# Nanobody variants against a HicB family antitoxin

The surface covered by the binder was largely nonpolar, formed by the end of a helix and several neighboring loop segments. It belonged to a type II toxin-antitoxin system HicB family antitoxin from unclassified Planctomycetaceae, and the sequence used may be one domain of that protein.

Target: MTNLSAKNGSEEFKPLPQAAAESPVFSLNVHVCRTGEGVEAQAANLPGFSCCAADERTALQKLLAAVKNHVAGCLARGEVIEWIDPPKEPEDGMQHRVIPFHL

Starting nanobody: QVQLQESGGGLVQAGGSLRLSCAASGNISSLLVMGWYRQAPGKEREFVAAIIWGGTTYYADSVKGRFTISRDNAKNTVYLQMNSLKPEDTAVYYCASLIKPYWGQGTQVTVSS

Predicted starting complex, target first:
Amino acid sequence: MTNLSAKNGSEEFKPLPQAAAESPVFSLNVHVCRTGEGVEAQAANLPGFSCCAADERTALQKLLAAVKNHVAGCLARGEVIEWIDPPKEPEDGMQHRVIPFHL
Amino acid sequence: QVQLQESGGGLVQAGGSLRLSCAASGNISSLLVMGWYRQAPGKEREFVAAIIWGGTTYYADSVKGRFTISRDNAKNTVYLQMNSLKPEDTAVYYCASLIKPYWGQGTQVTVSS
Repeated sequence: MTNLSAKNGSEEFKPLPQAAAESPVFSLNVHVCRTGEGVEAQAANLPGFSCCAADERTALQKLLAAVKNHVAGCLARGEVIEWIDPPKEPEDGMQHRVIPFHL
Repeated sequence: QVQLQESGGGLVQAGGSLRLSCAASGNISSLLVMGWYRQAPGKEREFVAAIIWGGTTYYADSVKGRFTISRDNAKNTVYLQMNSLKPEDTAVYYCASLIKPYWGQGTQVTVSS
């Protein structure tokens, strides 16, 4: 059983070799707004992604899952990611969210 | 802003091996997903392999089991180990970043029968 490097909580000087520079973080910019029966969420830095749900948490979860599936599919086919930079500006009535996620 | 420099190409007999390297410099956030593509004369560029910063890999079906992509994040270098080479692997091999795509200059691999 390997508790490899399991000395957490101690001042042992065992950082990872090459004190790992922070891994790059892929952040999704999202615009949200309330609609009649729920919330609409739109990706602002990837084209063609939006979803609706009864509440914001659910809408964001569905959007994030769709984006992750898209990115995974692109990588499996060797396709580049159509990242929009800078992100689209929110339309009137929309609020902005930044959601970090790891690939 | 990102510079990619390939090396390790050359002439090799069928069944042989080569290891390609891609040294990257510039904005590290652009190196999240790196990959290799190849283009043979008269053909369109095709995907070979990709690797995410955390080590997850992807391969084209034509190279699975023969090629291994890896990276050393401390050196900002991506590698392609090519084994059991076939004449159809002959191509210019390009290193690329796959988010906000950027391409290297290419390195020639020639596999003689």

All structures and binding changes were computed, with each variant judged on its predicted interface and nothing measured. Each variant was built on and compared with the baseline, the best design up to that point. All mutations were in the binder, and numbering runs sequentially along each chain instead of following an antibody scheme.

## 1. I52F

Ile52, in CDR2, rested against the target's Leu75 and Leu103. Replacing it with phenylalanine was predicted to weaken binding. The variant could not be placed with confidence, possibly because a rigid ring fitted poorly between the leucines.

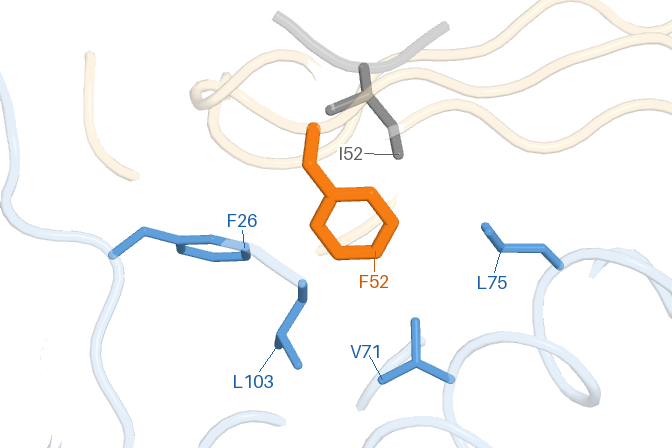
I52F is shown with the old side chain in gray, the new one in orange and target residues Phe26, Val71, Leu75 and Leu103 in blue. Dashes in these pictures mark polar contacts in a single prediction; only those that persist from model to model count as bonds in the text.

## 2. Y58V

Tyr58 of CDR2 lay against Leu75 and Ala76 on the target helix. Valine here was expected to help, and the variant became the baseline. The shorter side chain only grazed those residues, and the binder's Tyr37 stopped packing on target Gly78, so the contacts did not explain the gain.

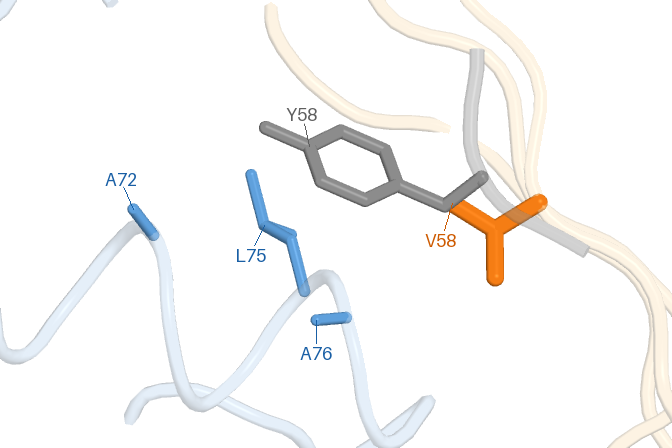
Y58V is shown beside target Ala72, Leu75 and Ala76.

## 3. S29R, L32R and L98F

In CDR1, Ser29 brushed target Pro24 and Val25, while Leu32 leaned on Pro24 and Phe26. Leu98 of CDR3 shared a backbone hydrogen bond with target Ile81. Together, the mutations were predicted to weaken binding sharply, and no reliable pose emerged. Arginine at a nonpolar contact was a plausible cause, although no mutation was isolated.

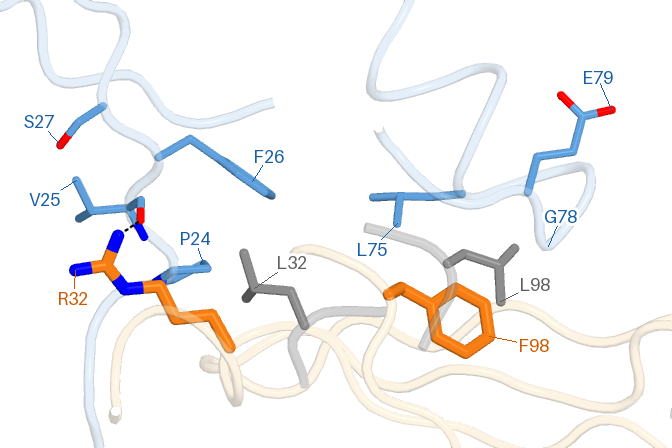
L32R and L98F are shown near target Pro24, Val25, Phe26, Leu75 and Gly78.

## 4. W53I

The CDR2 residue Trp53 covered target Ser23 and Pro24. A change to isoleucine was expected to hurt badly, and it left the binder's position uncertain. Proline packs well against aromatic faces, so the broad indole probably supplied a surface that isoleucine could not.

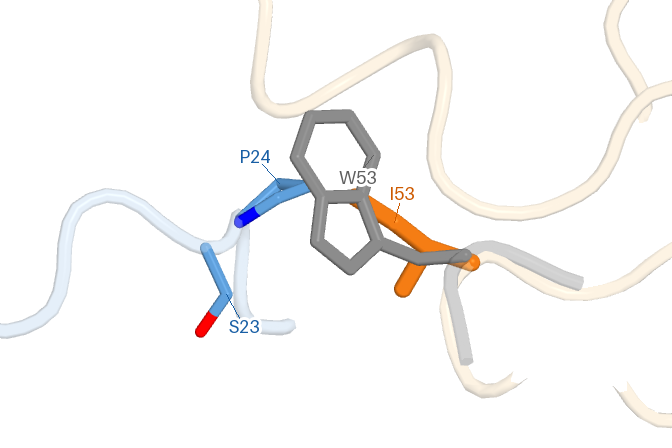
W53I is shown near target Ser23 and Pro24, with the variant laid onto the earlier design's pose.

## 5. V33M, L98Y and I99D

Val33 of CDR1 touched target Leu75. In CDR3, Leu98 bonded through its backbone to target Ile81, and Ile99 sat against Phe26, Ile81 and Trp83. The combination was predicted to weaken binding severely and gave no dependable pose. Burying aspartate among nonpolar residues is usually costly, but the two enlarged side chains may also have contributed.

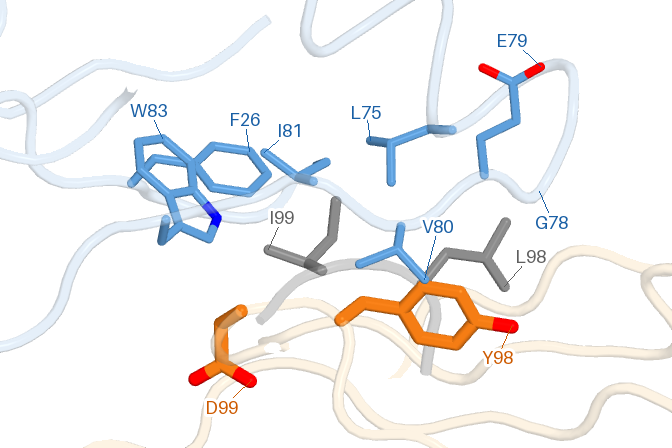
L98Y and I99D are shown near target Phe26, Leu75, Ile81 and Trp83.

## 6. I99L

Here Ile99, which contacted the target's Phe26, Ile81 and Trp83, was changed alone. Leucine was predicted to strengthen binding and was carried forward. It kept the same partners, while the binder's Lys100 lost its packing on Trp83 and its hydrogen bond to the Asp85 backbone. Moving the branch away from the main chain may have eased the fit.

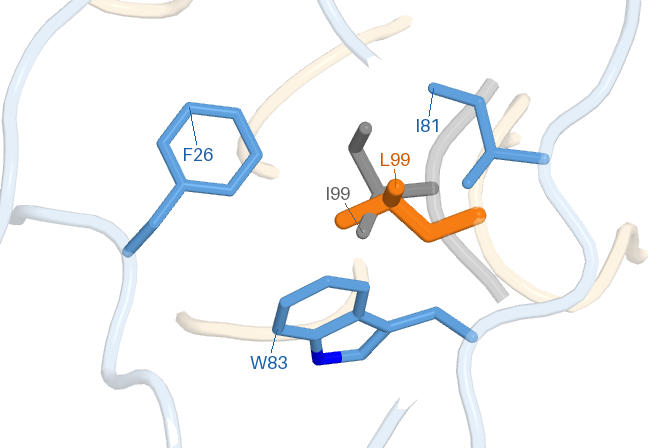
I99L is shown against target Phe26, Ile81 and Trp83.

## 7. V58Y

Val58, now resting on target Ala76, was returned to tyrosine. The reversal was expected to hurt, so valine stayed. The ring reached both Leu75 and Ala76, but the binder's Lys100 lost a backbone hydrogen bond with target Ile81. As in variant 2, more contact at this position did not mean a better prediction.

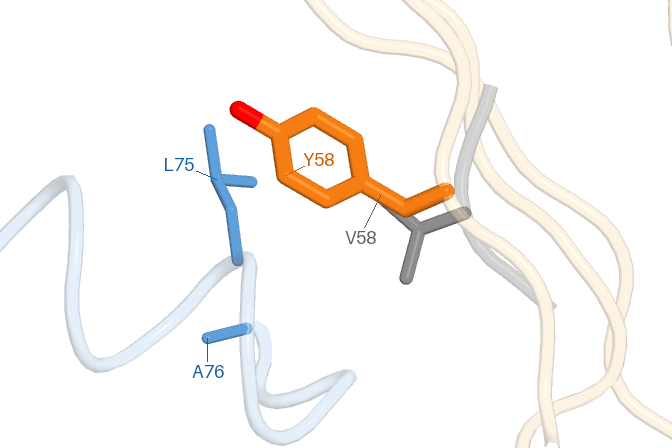
V58Y is shown beside target Leu75 and Ala76.

## 8. I52T

Ile52, in contact with target Leu75, was replaced by threonine, which is also branched but smaller and polar. This was predicted to weaken binding substantially. Thr52 met target Leu103 instead, and target Trp83 lost the binder's Leu99 while gaining Lys100. In this setting, the reduced nonpolar cover on Leu75 and Trp83 may have been costly.

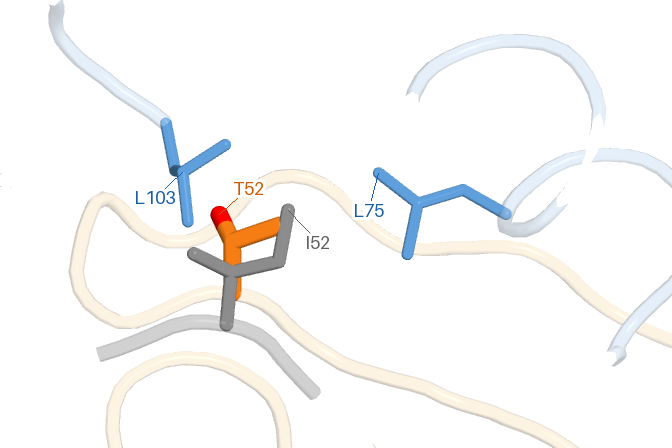
I52T is shown with target Leu75 and Leu103.

## 9. S29I, I52T and V58Y

At this stage Ser29 formed a hydrogen bond with target Asp85, Ile52 touched Leu75, and Val58 touched Ala76. The three mutations together were predicted to strengthen binding and entered the baseline, even though two had been unfavorable singly.

The pose shifted. Ile29 skimmed target Pro24, Val25 and Phe26, Tyr58 covered Leu75 and Ala76, and Thr52 met Leu103, as did the binder's Leu32 and Val33. Tyr37 regained its packing on target Gly78. In exchange, Leu99 left target Phe26, Lys100 lost its backbone bond to Ile81, and the binder's Trp103 left Val80. Closer enclosure of target Leu103 may have made threonine and tyrosine suitable, but S29I was never tested alone and could not be credited separately.

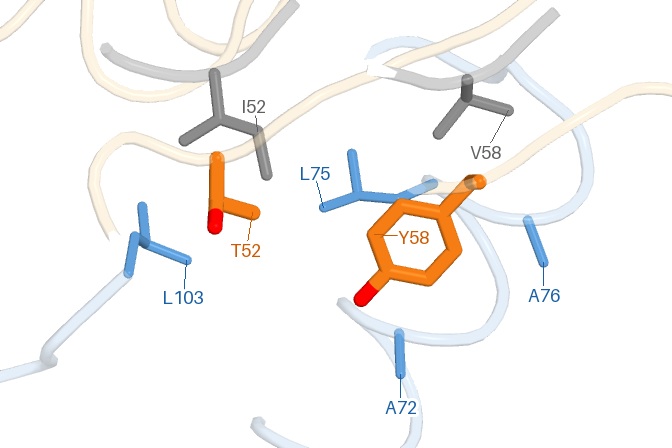
V58Y and I52T are shown with target Ala72, Leu75, Ala76 and Leu103.

## 10. N27R

Asn27, in CDR1, had no lasting contact with the target. Arginine in its place was expected to hurt considerably, and no trustworthy pose was found. The contacts offered no explanation, though the asparagine may have helped shape the loop.

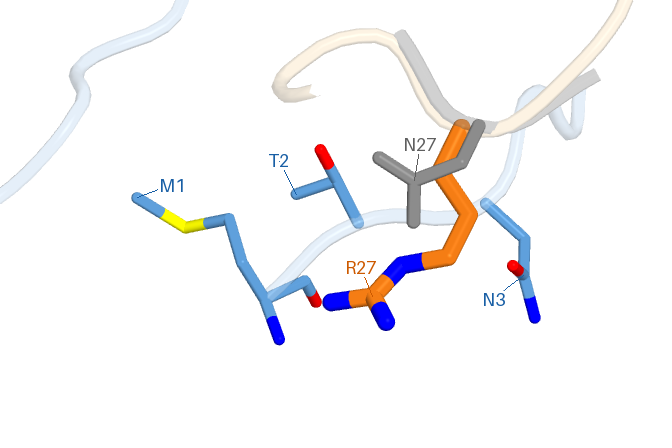
N27R is shown near target Met1, Thr2 and Asn3, with the variant laid onto the earlier design's pose.

## 11. I28Y, Y58F and Y59G

Ile28 of CDR1 touched target Pro24, Tyr58 lay on Leu75 and Ala76, and its CDR2 neighbor Tyr59 made no regular contact. Binding was predicted to weaken greatly with this set. Tyr28 and Phe58 kept the same partners, but the pose moved. The binder's Ile29 gained target Phe26, while Val33 and Leu99 came away from Leu103. That loss, or extra flexibility from glycine, could have been responsible.

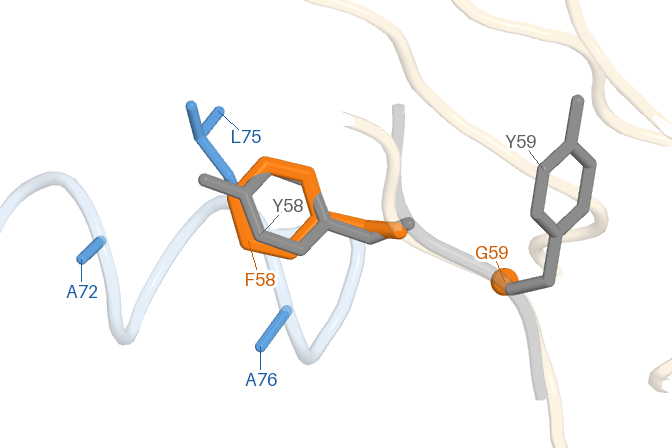
Y58F and Y59G are shown near target Ala72, Leu75 and Ala76.

## 12. V33I

Val33 bridged the target's Leu75 and Leu103. Lengthening it to isoleucine was expected to hurt. Ile33 retained both partners and the binder's Leu99 gained target Phe26, so no lost contact accounted for the result. The space may simply have been too tight for another carbon.

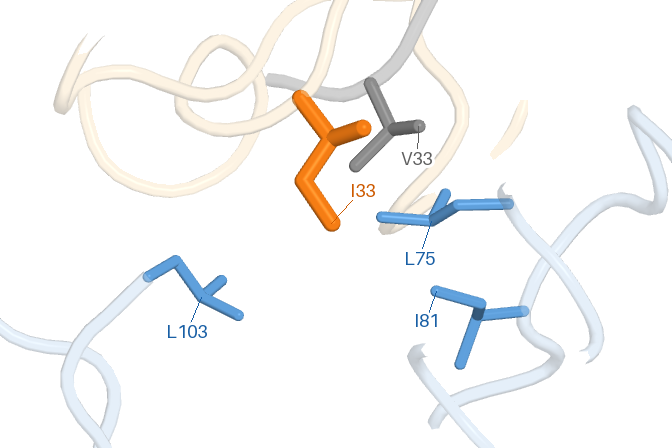
V33I is shown among target Leu75, Ile81 and Leu103.

## 13. L99M

Leu99 was nestled against target Ile81, Trp83 and Leu103. With methionine, binding was predicted to strengthen, giving a new baseline. Met99 exchanged Ile81 for Phe26 and kept the other partners. The binder's Ile29 also gained target Phe26 and Leu98 gained Leu75, although Pro101 left Val80. A flexible, unbranched chain probably adapted well to this cluster, and sulfur interacts favorably with aromatic rings.

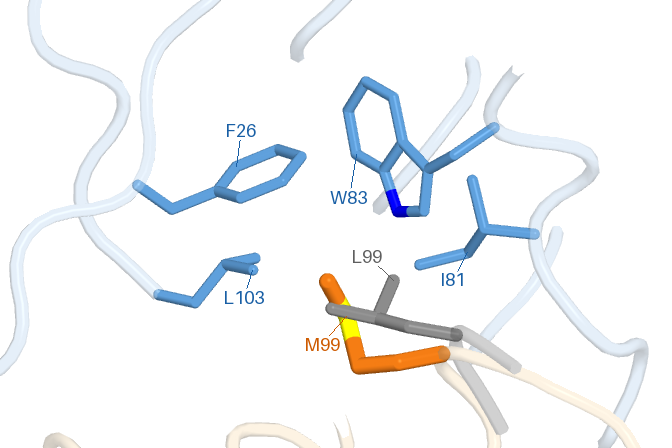
L99M is shown with target Phe26, Ile81, Trp83 and Leu103, with the old binder laid onto the new pose.

## 14. A50M, G55L and M99F

In CDR2, Ala50 only just reached target Leu75 and Gly55 had no stable contact, while Met99 touched Phe26, Trp83 and Leu103. Enlarging all three was expected to hurt markedly.

Met50 pressed on target Leu75 and Gly78, Phe99 added Ile81, and Leu55 found no partner. The binder's Pro101 regained target Val80, but Val33 lost Leu103, and Leu98 lost Leu75 and Gly78. The added bulk may have displaced existing packing, with each mutation's share unresolved.

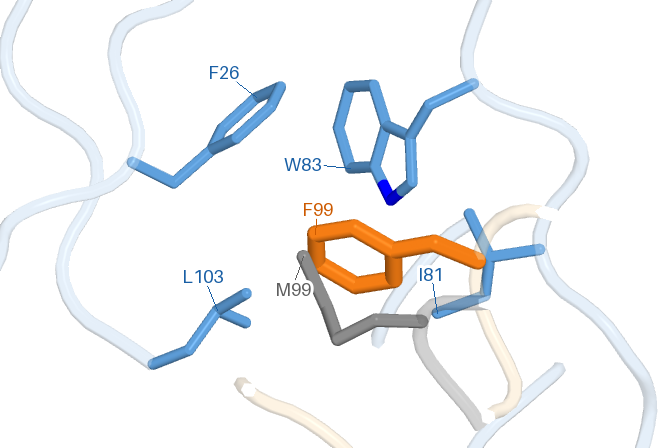
M99F is shown among target Phe26, Ile81, Trp83 and Leu103.

## 15. L32G

Leu32 spanned the target's Pro24, Phe26 and Leu103. Removing its side chain was predicted to weaken binding by a wide margin. Gly32 scarcely reached Phe26 and Leu103. The binder's Trp53 gained Phe26 and Ile29 gained Asp85, while Lys100 traded its salt bridge with Asp85 for a hydrogen bond to that residue's backbone. These adjustments apparently could not make up for the missing nonpolar bulk.

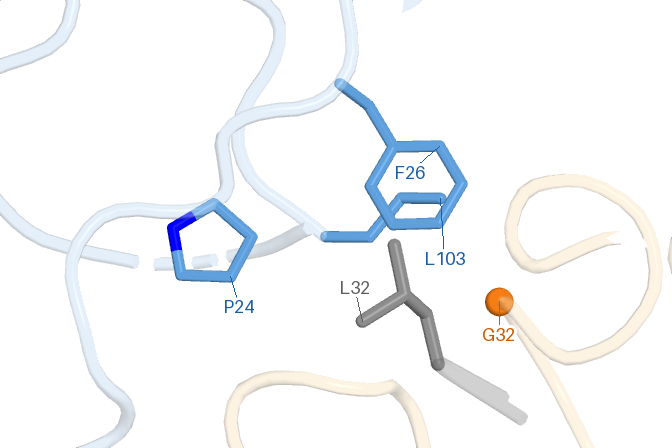
L32G is shown with target Pro24, Phe26 and Leu103.

## 16. G54H

Gly54 of CDR2 made a backbone hydrogen bond with target Leu103. Histidine was predicted to leave binding about the same and was not adopted. His54 kept that bond, added another to the Leu103 backbone, and lay against target His102 and Leu103. The new contacts may have been offset by the cost of replacing glycine in a turn.

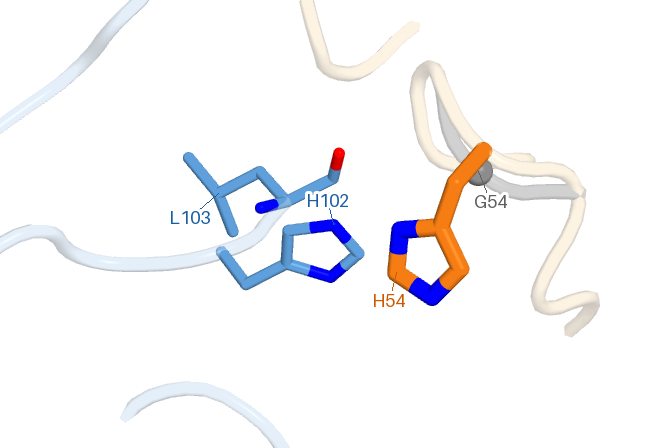
G54H is shown beside target His102 and Leu103.

## The final design and what the predictions favored

Variant 13 was the best overall. It differed from the start by S29I, I52T and L99M, had a confidently modelled interface, and was predicted to bind far more strongly.

Final nanobody: QVQLQESGGGLVQAGGSLRLSCAASGNIISLLVMGWYRQAPGKEREFVAAITWGGTTYYADSVKGRFTISRDNAKNTVYLQMNSLKPEDTAVYYCASLMKPYWGQGTQVTVSS

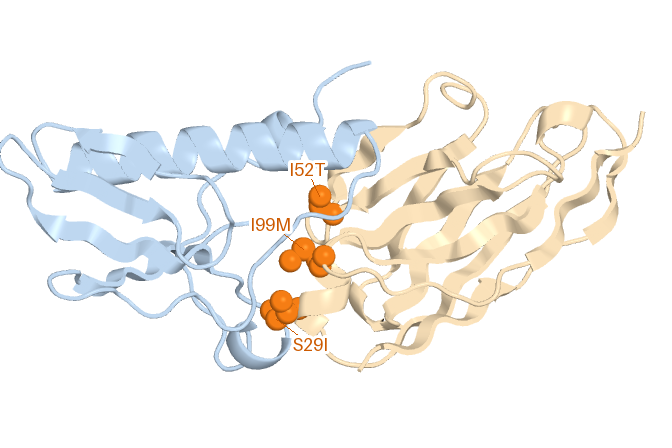
The whole final complex is shown with the target in pale blue, the binder in pale orange and the side chains that differ from the start as orange spheres.

The predictions favored closely fitted nonpolar side chains around target Phe26, Leu75, Trp83 and the C-terminal Leu103. On the binder, that meant leucine at 32, valine rather than isoleucine at 33, and flexible methionine at 99. The target loop bearing Pro24 and Phe26 was covered by Ile28, Ile29 and Trp53, whose aromatic face appeared especially important. Thr52 and Tyr58 were favored only when introduced together with Ile29, in the shifted pose.

Around this core, the binder's Tyr37 and Phe47 met target Gly78, with Tyr37 bonding to its backbone. Gly54 and Leu98 made backbone hydrogen bonds with target Leu103 and Ile81, respectively, and Lys100 formed a salt bridge with Asp85.

The predictions argued against shrinking Leu32 or Trp53, placing phenylalanine at 52, or putting arginine at 27. Charges in the nonpolar core and several enlargements at once were also disfavored, although that evidence came only from combined mutations. Extra contacts alone were an unreliable guide to a better predicted interface.